Changing a nanobody against an Rrf2 family repressor

A histidine on a surface loop marks this binding site, with acidic residues and a hydrophobic patch nearby. It belongs to the target, a nitric oxide-sensitive transcriptional repressor of the Rrf2 family from Alphaproteobacteria. The binder is a nanobody (VHH) of 119 residues. However plausible they seem, all structures and binding effects here are computed, not measured.

Target sequence: MRLTKFTDYSLRVLMYAAMHEDRLVTIEETAEINAISRAHVKKVVMSLTRQGYLRGQRGRSGGFTLAMHPSQINLGKLIRQTEPDFRLVECLGPDNACALTPVCRLPRMMKRALAAFVAVFDAHTLADAITGKVTL

Starting nanobody: QVQLVESGGGLVQPGGSLRLSCAASGSTSYLGRMGWYRQAPGEQRESVASMSSVGIIKYADSVKGRFTISRDNAKNTVALQMNSLKPEDTAVYYCHAYSYADGRRYRYWGQGTQVTVSS

Structure prediction before any mutation:
């Protein structure tokens, strides 16, 4: 199972903003430090802003900051918003054509596995993902 | 609204030590980064030291190794231990904090406390 690039990028953007809480951060610097295209970072920032995780400011001194305290950002909720679908096998998709589906127990096992995966993140916030005392 | 109150400033000889303390009150449930800025006469206010709520610390190069910031999230206090003080450390020291409310980040300052390093 693999999280989407959009989920990965969303986490990286949020963590970077949380580390530089003392200033606005730019799309350009975020793209450079994370080795992600500026276009992808812009799309992620726009989405996270629309969802209320970030707040943007335009202009020459433009950039973005967290709109919420890191302890208010639940990781399970974030992953559900950035992962519209967790398909592990054909049997979990709407286009399932497997002839064994009526007698197969794999779809139920896969759903339980996915629920357990997300439940780990439900217990944690962005604040939990950032290591303790670090001097930059 | 957040109110910041500093204490611990004063006059000290070069090589001496002082400890500044700052207490936050009011709407303190979601305090972000807290720390210290300073301003000498005729100069711009500059960052000295700060610590985020998750423990990310930053120091100005001029104070590294001499100053130590600490923070108590339960009491909403931040302190600055200033050792090996030099005349160039003379300034008004301001407590600073961010707070998160209503999808926004707000910036707060204390009234400042004078630190004077003189023989």
């Amino acid at each position: 199972m693999r999280l989407t690039k959009f989920t990965d990028y969303s986490l990286r953007v949020l963590m970077y903003a949380a580390m530089h809480e003392d200033r606005l951060v730019t799309i350009e610097e975020t793209a450079e430090i994370n080795a992600i295209s500026r276009a992808h970072v812009k799309k992620v920032v726009m989405s996270l802003t629309r969802q209320g995780y970030l707040r943007g400011q335009r202009g020459r001194s433009g950039g973005f900051t967290l709109a919420m305290h890191p302890s208010q950002i639940n990781l399970g909720k974030l992953i559900r918003q950035t992962e519209p679908d967790f398909r592990l096998v054909e049997c979990l998709g709407p286009d399932n054509a497997c002839a064994l589906t009526p007698v197969c127990r794999l779809p139920r096992m896969m759903k339980r596995a996915l629920a357990a995966f997300v439940a780990v993140f439900d217990a944690h916030t962005l604040a939990d993902a950032i290591t303790g005392k670090v001097t930059l | 609204q957040v109110q910041l109150v500093e204490s611990g400033g004063g006059l000290v000889q070069p090589g001496g030590s002082l400890r500044l303390s700052c207490a936050a009150s009011g709407s303190t449930s979601y305090l972000g980064r807290m720390g210290w800025y300073r301003q000498a006469p005729g100069e711009q206010r500059e960052s000295v030291a700060s610590m985020s709520s998750v423990g990310i610390i930053k120091y100005a190069d001029s104070v590294k190794g001499r100053f130590t910031i600490s923070r108590d999230n339960a009491k909403n206090t931040v302190a600055l231990q200033m050792n090996s003080l030099k005349p160039e450390d003379t300034a008004v020291y301001y407590c600073h904090a961010y707070s998160y409310a209503d999808g926004r980040r707000y910036r707060y300052w204390g009234q400042g406390t004078q630190v004077t390093v003189s023989s």

Residues are numbered sequentially along each chain, not by an antibody scheme. Each candidate changes the working design, meaning the best nanobody so far. CDR1, CDR2 and CDR3 are its binding loops.

Is Ser53→Leu a change I'd regret ordering?

Result: Probably; predicted binding gets far worse. Ser53 in CDR2 hydrogen-bonds to the target's His69, and with leucine the nanobody cannot be placed reliably. Leucine cannot make that bond and may be too bulky for the space. Serine stays.

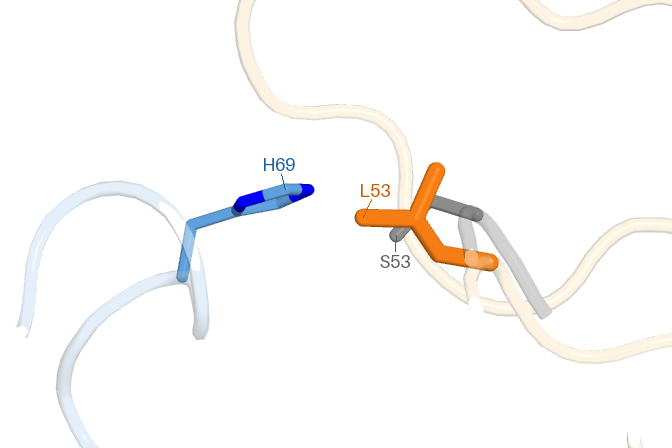
Ser53→Leu beside target His69, with the old side chain gray, the new one orange and target residues blue. Here and below, any dashes link polar atoms that lie close in one sampled model; the description keeps to bonds found in a majority of the models.

How would binding shift if the nanobody took on Gly32→Leu?

Result: It is predicted to weaken greatly. Gly32 in CDR1 only grazes the target's Glu21 and His69, and the leucine version yields no trustworthy arrangement of the complex. There may be no room for a large side chain here, so glycine is kept.

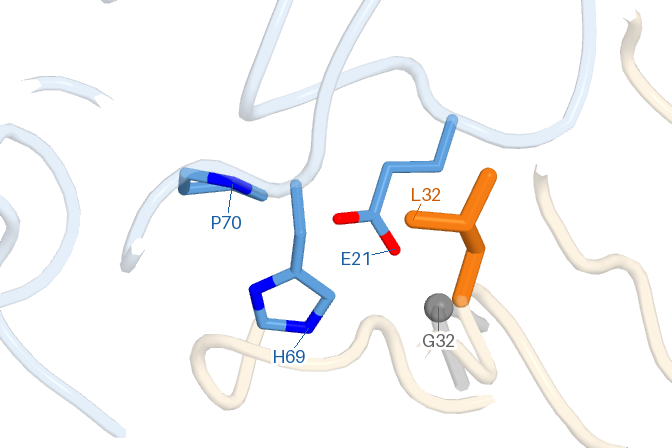
Gly32→Leu with target Glu21, His69 and Pro70.

Up, down or flat: where does binding go after Arg107→Gln?

Result: Up, in the prediction. Neither residue at this CDR3 position makes lasting contact with the target, so the contacts do not explain the gain. Gln107 enters the working design.

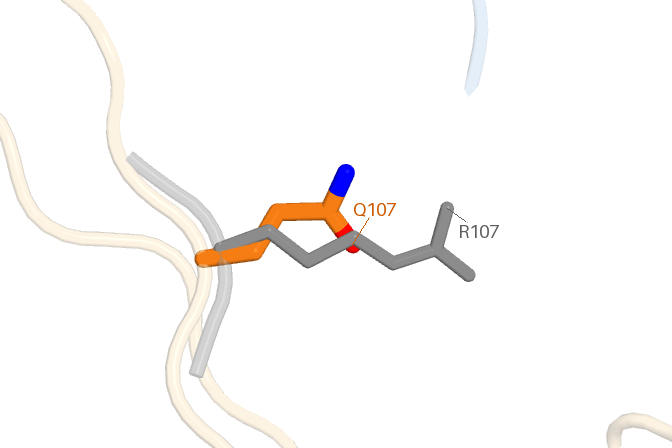
Arg107→Gln, with no target residue near enough to draw.

Is binding impaired by Val54→Leu?

Result: Not at all; predicted binding is enhanced. Val54 in CDR2 rests against the target's Ala127 and Ile130. Leucine keeps these contacts and adds target Pro70, while the binder's Ile56 picks up target Met19. The longer hydrophobic side chain probably fills this surface better. Leu54 is carried forward.

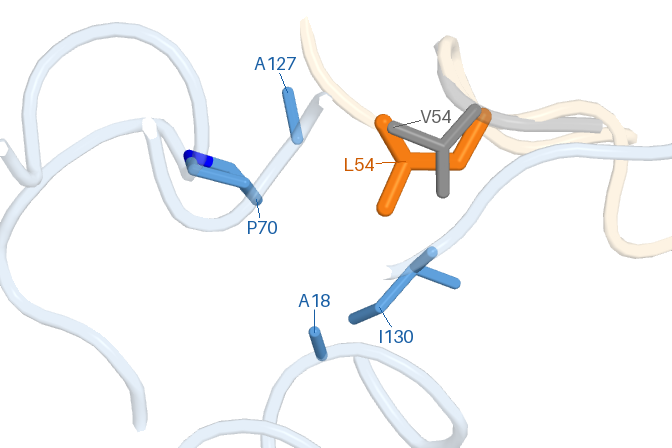
Val54→Leu among target Ala18, Pro70, Ala127 and Ile130.

Would I regret ordering Ile56→Phe together with Tyr98→Ile?

Result: No, the pair improves predicted binding. In CDR2, Ile56 touches the target's Met19, Val134 and Leu136, and phenylalanine extends that reach to Met15 and Ile130. In CDR3, Ile98 gives up tyrosine's hydrogen bond to the backbone of target Asp22 but lies against both Glu21 and Asp22.

Among other shifts, the binder's Arg33 gains a salt bridge to target Asp22, while its Leu54 leaves target Ile130. Fuller coverage of the hydrophobic patch may help, but neither change can be credited alone. Both join the working design.

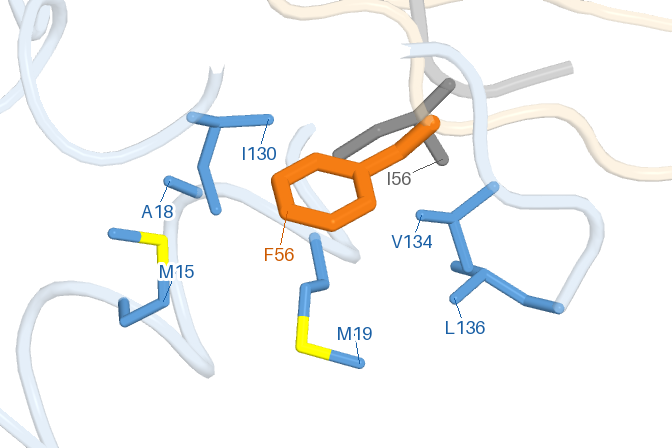
Ile56→Phe among target Met15, Met19, Ile130, Val134 and Leu136.

What would Ile57→Thr do to binding?

Result: Computed binding hardly shifts. Ile57 in CDR2 lies against the target's Lys133 and Thr135, and its backbone pairs with that of Val134 and Leu136. Threonine holds no stable contact, but the binder's Leu54 gains a backbone hydrogen bond to target Gly132, and its Phe56 meets target Thr131. The target's tail seems to settle differently, which may offset the loss. Ile57 remains.

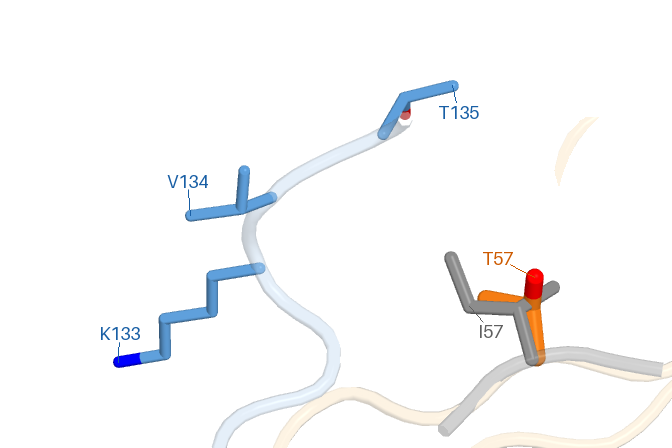
Ile57→Thr alongside target Lys133, Val134 and Thr135.

Is binding up, down or flat after Arg33→Asp?

Result: Down, by a large predicted margin. Arg33 in CDR1 forms a salt bridge with the target's Asp22 and hydrogen bonds with Glu21 and the Met19 backbone. Aspartate still touches Glu21 and Asp22 but loses those bonds and puts a negative charge next to Asp22. Repulsion from this acidic loop is a likely cause. Arg33 is retained.

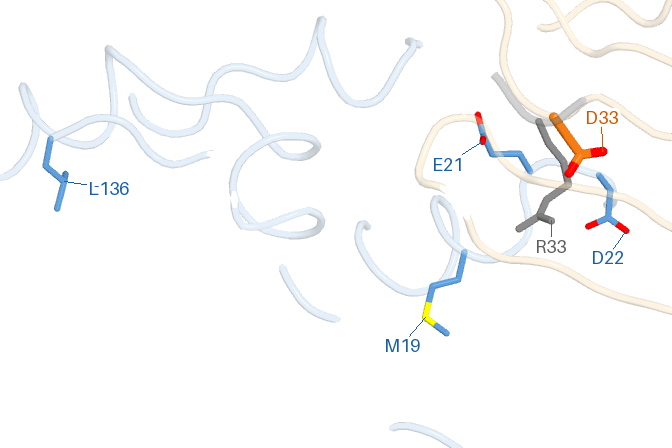
Arg33→Asp near target Met19, Glu21 and Asp22.

Does Arg105→Tyr impair binding?

Result: Yes, modelled binding is severely impaired. Arg105 in CDR3 hydrogen-bonds to the backbone of target Glu21 and leans on Thr65. Tyrosine keeps the bond but loses Thr65. The binder's Arg33 also loses its salt bridge, and its Tyr100 leaves target Ala67, suggesting that the rigid ring unsettles nearby contacts. The working design keeps Arg105.

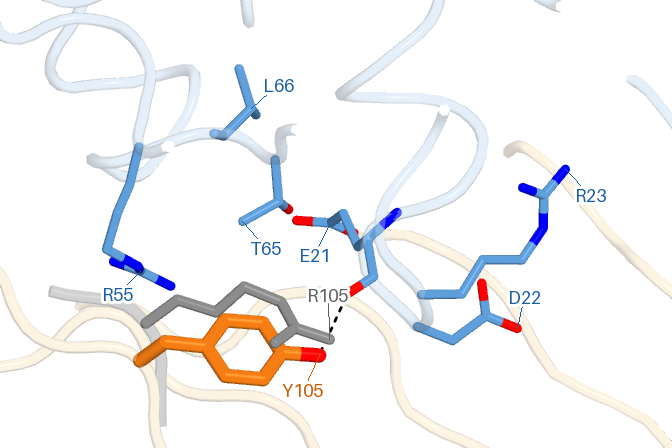
Arg105→Tyr with target Glu21, Asp22, Arg55 and Thr65.

Is Arg104→Lys something I'd regret ordering?

Result: Not really; predicted binding is about the same. Arg104 in CDR3 lies against the target's Arg55, despite their like charges, and makes a backbone hydrogen bond with target Ala67. Lysine only brushes these residues, so the contacts seem to bring little net benefit. Arg104 stays.

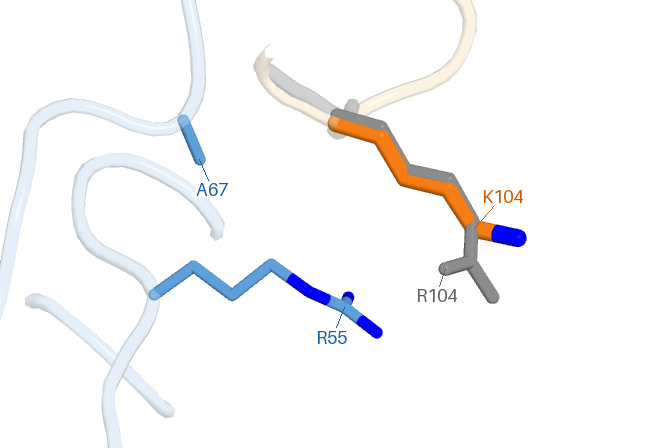
Arg104→Lys near target Arg55 and Ala67.

How would binding respond to Tyr30→His?

Result: It is expected to stay about level. Either ring at this CDR1 position sits against the target's His69 and Gln72, so histidine appears to do much the same job as tyrosine. The change is not adopted.

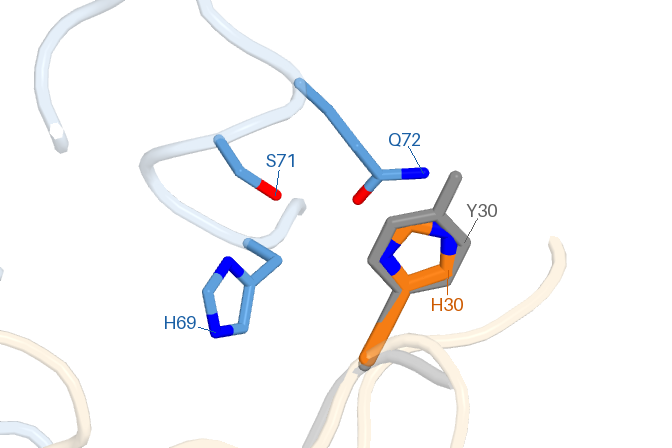
Tyr30→His beside target His69, Ser71 and Gln72.

Up, down or flat: binding after Tyr59→Arg plus Arg105→Tyr?

Result: Sharply down, as modelled. Tyr59 in CDR2 rests on the target's Thr135, whereas arginine finds no regular partner. Tyr105 keeps the bond to the backbone of target Glu21 and trades Thr65 for Arg55. Arg105→Tyr causes a large drop by itself and could account for this one, leaving the effect of Tyr59→Arg uncertain. Neither is kept.

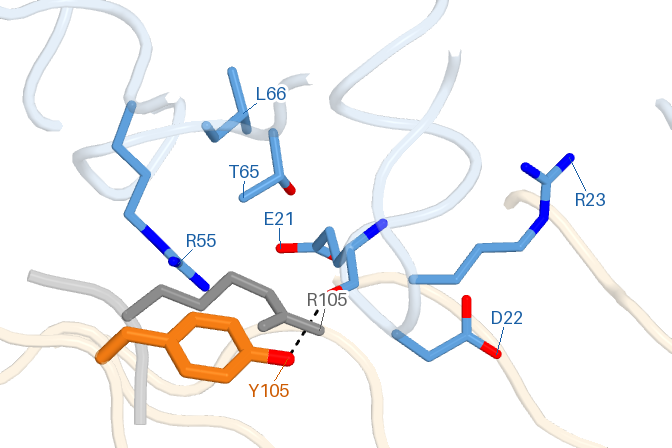
Arg105→Tyr, one of the paired changes, with target Glu21, Arg55 and Thr65.

Is binding impaired by Arg104→Glu?

Result: No, predicted binding is essentially preserved. Reversing the charge could in principle attract the target's Arg55, but glutamate, like lysine, only skims Arg55 and Ala67 and lacks arginine's backbone bond. Charge seems to matter little here. The working design is unchanged.

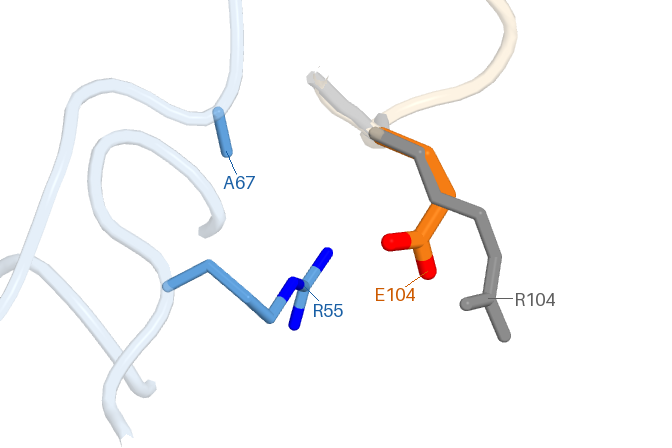
Arg104→Glu near target Arg55 and Ala67.

Would I regret ordering Tyr30→Pro with Ser52→Arg?

Result: Probably; computed binding gets much worse. Beforehand, Tyr30 contacts the target's His69 and Gln72, and Ser52 in CDR2 lightly touches target Ala18 and Glu21. Afterward, no dependable model of the complex emerges. Proline might distort CDR1, or arginine might crowd the interface, but their effects cannot be separated. Both are set aside.

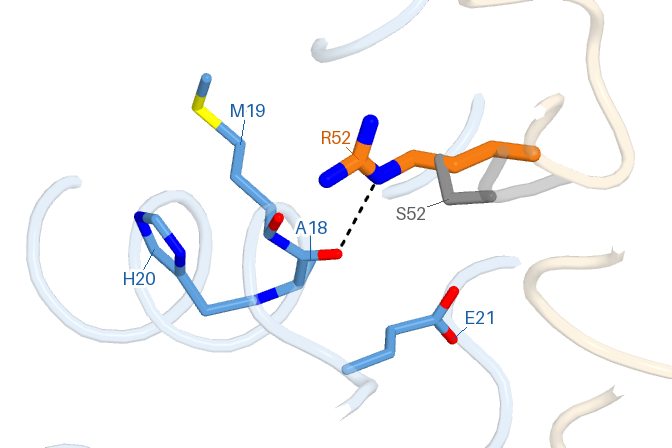
Ser52→Arg beside target Ala18, Met19, His20 and Glu21.

How would binding shift with Phe56→Met?

Result: No real shift is predicted. Methionine keeps phenylalanine's contacts with the target's Met19, Ile130 and Leu136 but not Met15 or Val134. The binder's Leu54 regains target Ile130, and its Arg33 loses the salt bridge. A flexible hydrophobic side chain apparently serves about as well as the ring. Phe56 remains.

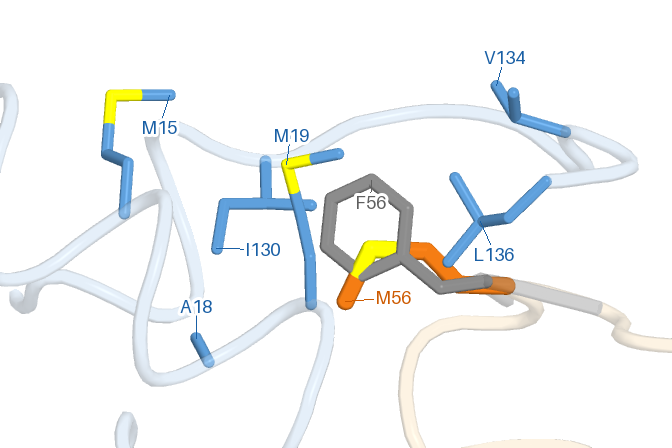
Phe56→Met among target Met15, Met19, Ile130, Val134 and Leu136.

Does binding go up, go down or stay flat after Phe56→Tyr?

Result: Down, according to the prediction. Of phenylalanine's partners on the target, tyrosine keeps only Ile130, and the binder's Gly55 loses its backbone bond to target Val134. The added hydroxyl is probably ill suited to such nonpolar surroundings. Phenylalanine is kept.

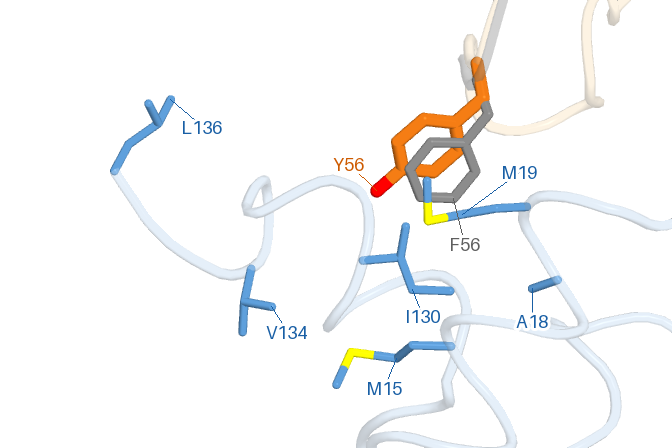
Phe56→Tyr among target Met15, Met19, Ile130, Val134 and Leu136.

The best design overall carries Val54→Leu, Ile56→Phe, Tyr98→Ile and Arg107→Gln. Its predicted binding is far better than the starting nanobody's, and its interface is modelled with confidence.

Final nanobody: QVQLVESGGGLVQPGGSLRLSCAASGSTSYLGRMGWYRQAPGEQRESVASMSSLGFIKYADSVKGRFTISRDNAKNTVALQMNSLKPEDTAVYYCHAISYADGRRYQYWGQGTQVTVSS

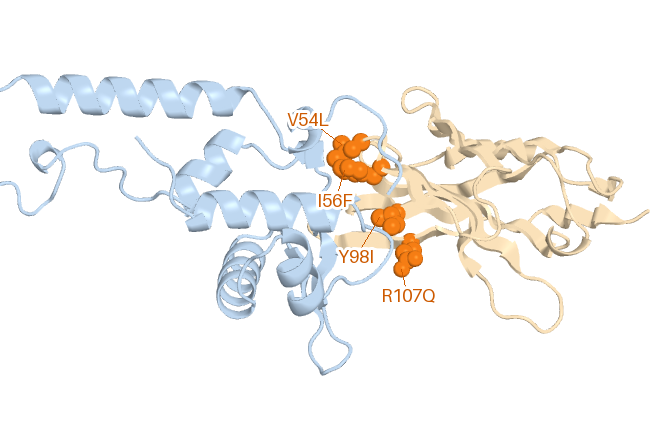
The whole final complex, with the target pale blue, the binder pale orange and the side chains that differ from the start as orange spheres.

Against this target, the predictions favor sizeable nonpolar side chains in CDR2: leucine at 54 against target Pro70 and Ala127, and phenylalanine or methionine at 56 against the patch around target Met19 and Ile130. Near target His69, they favor keeping the binder's small Gly32 and hydrogen-bonding Ser53. At the target's acidic Glu21 and Asp22, they favor arginine at binder positions 33 and 105. The binder's Ile98 and Tyr100 also contact that loop, though neither is tested alone, and Gln107 is preferred to arginine for no evident structural reason.

The predictions tolerate His30, Thr57, and Lys104 or Glu104 in the binder without rewarding them. They argue against leucine at 32 or 53, a negative charge at 33, tyrosine at 56 or 105, and the combination of Pro30 with Arg52.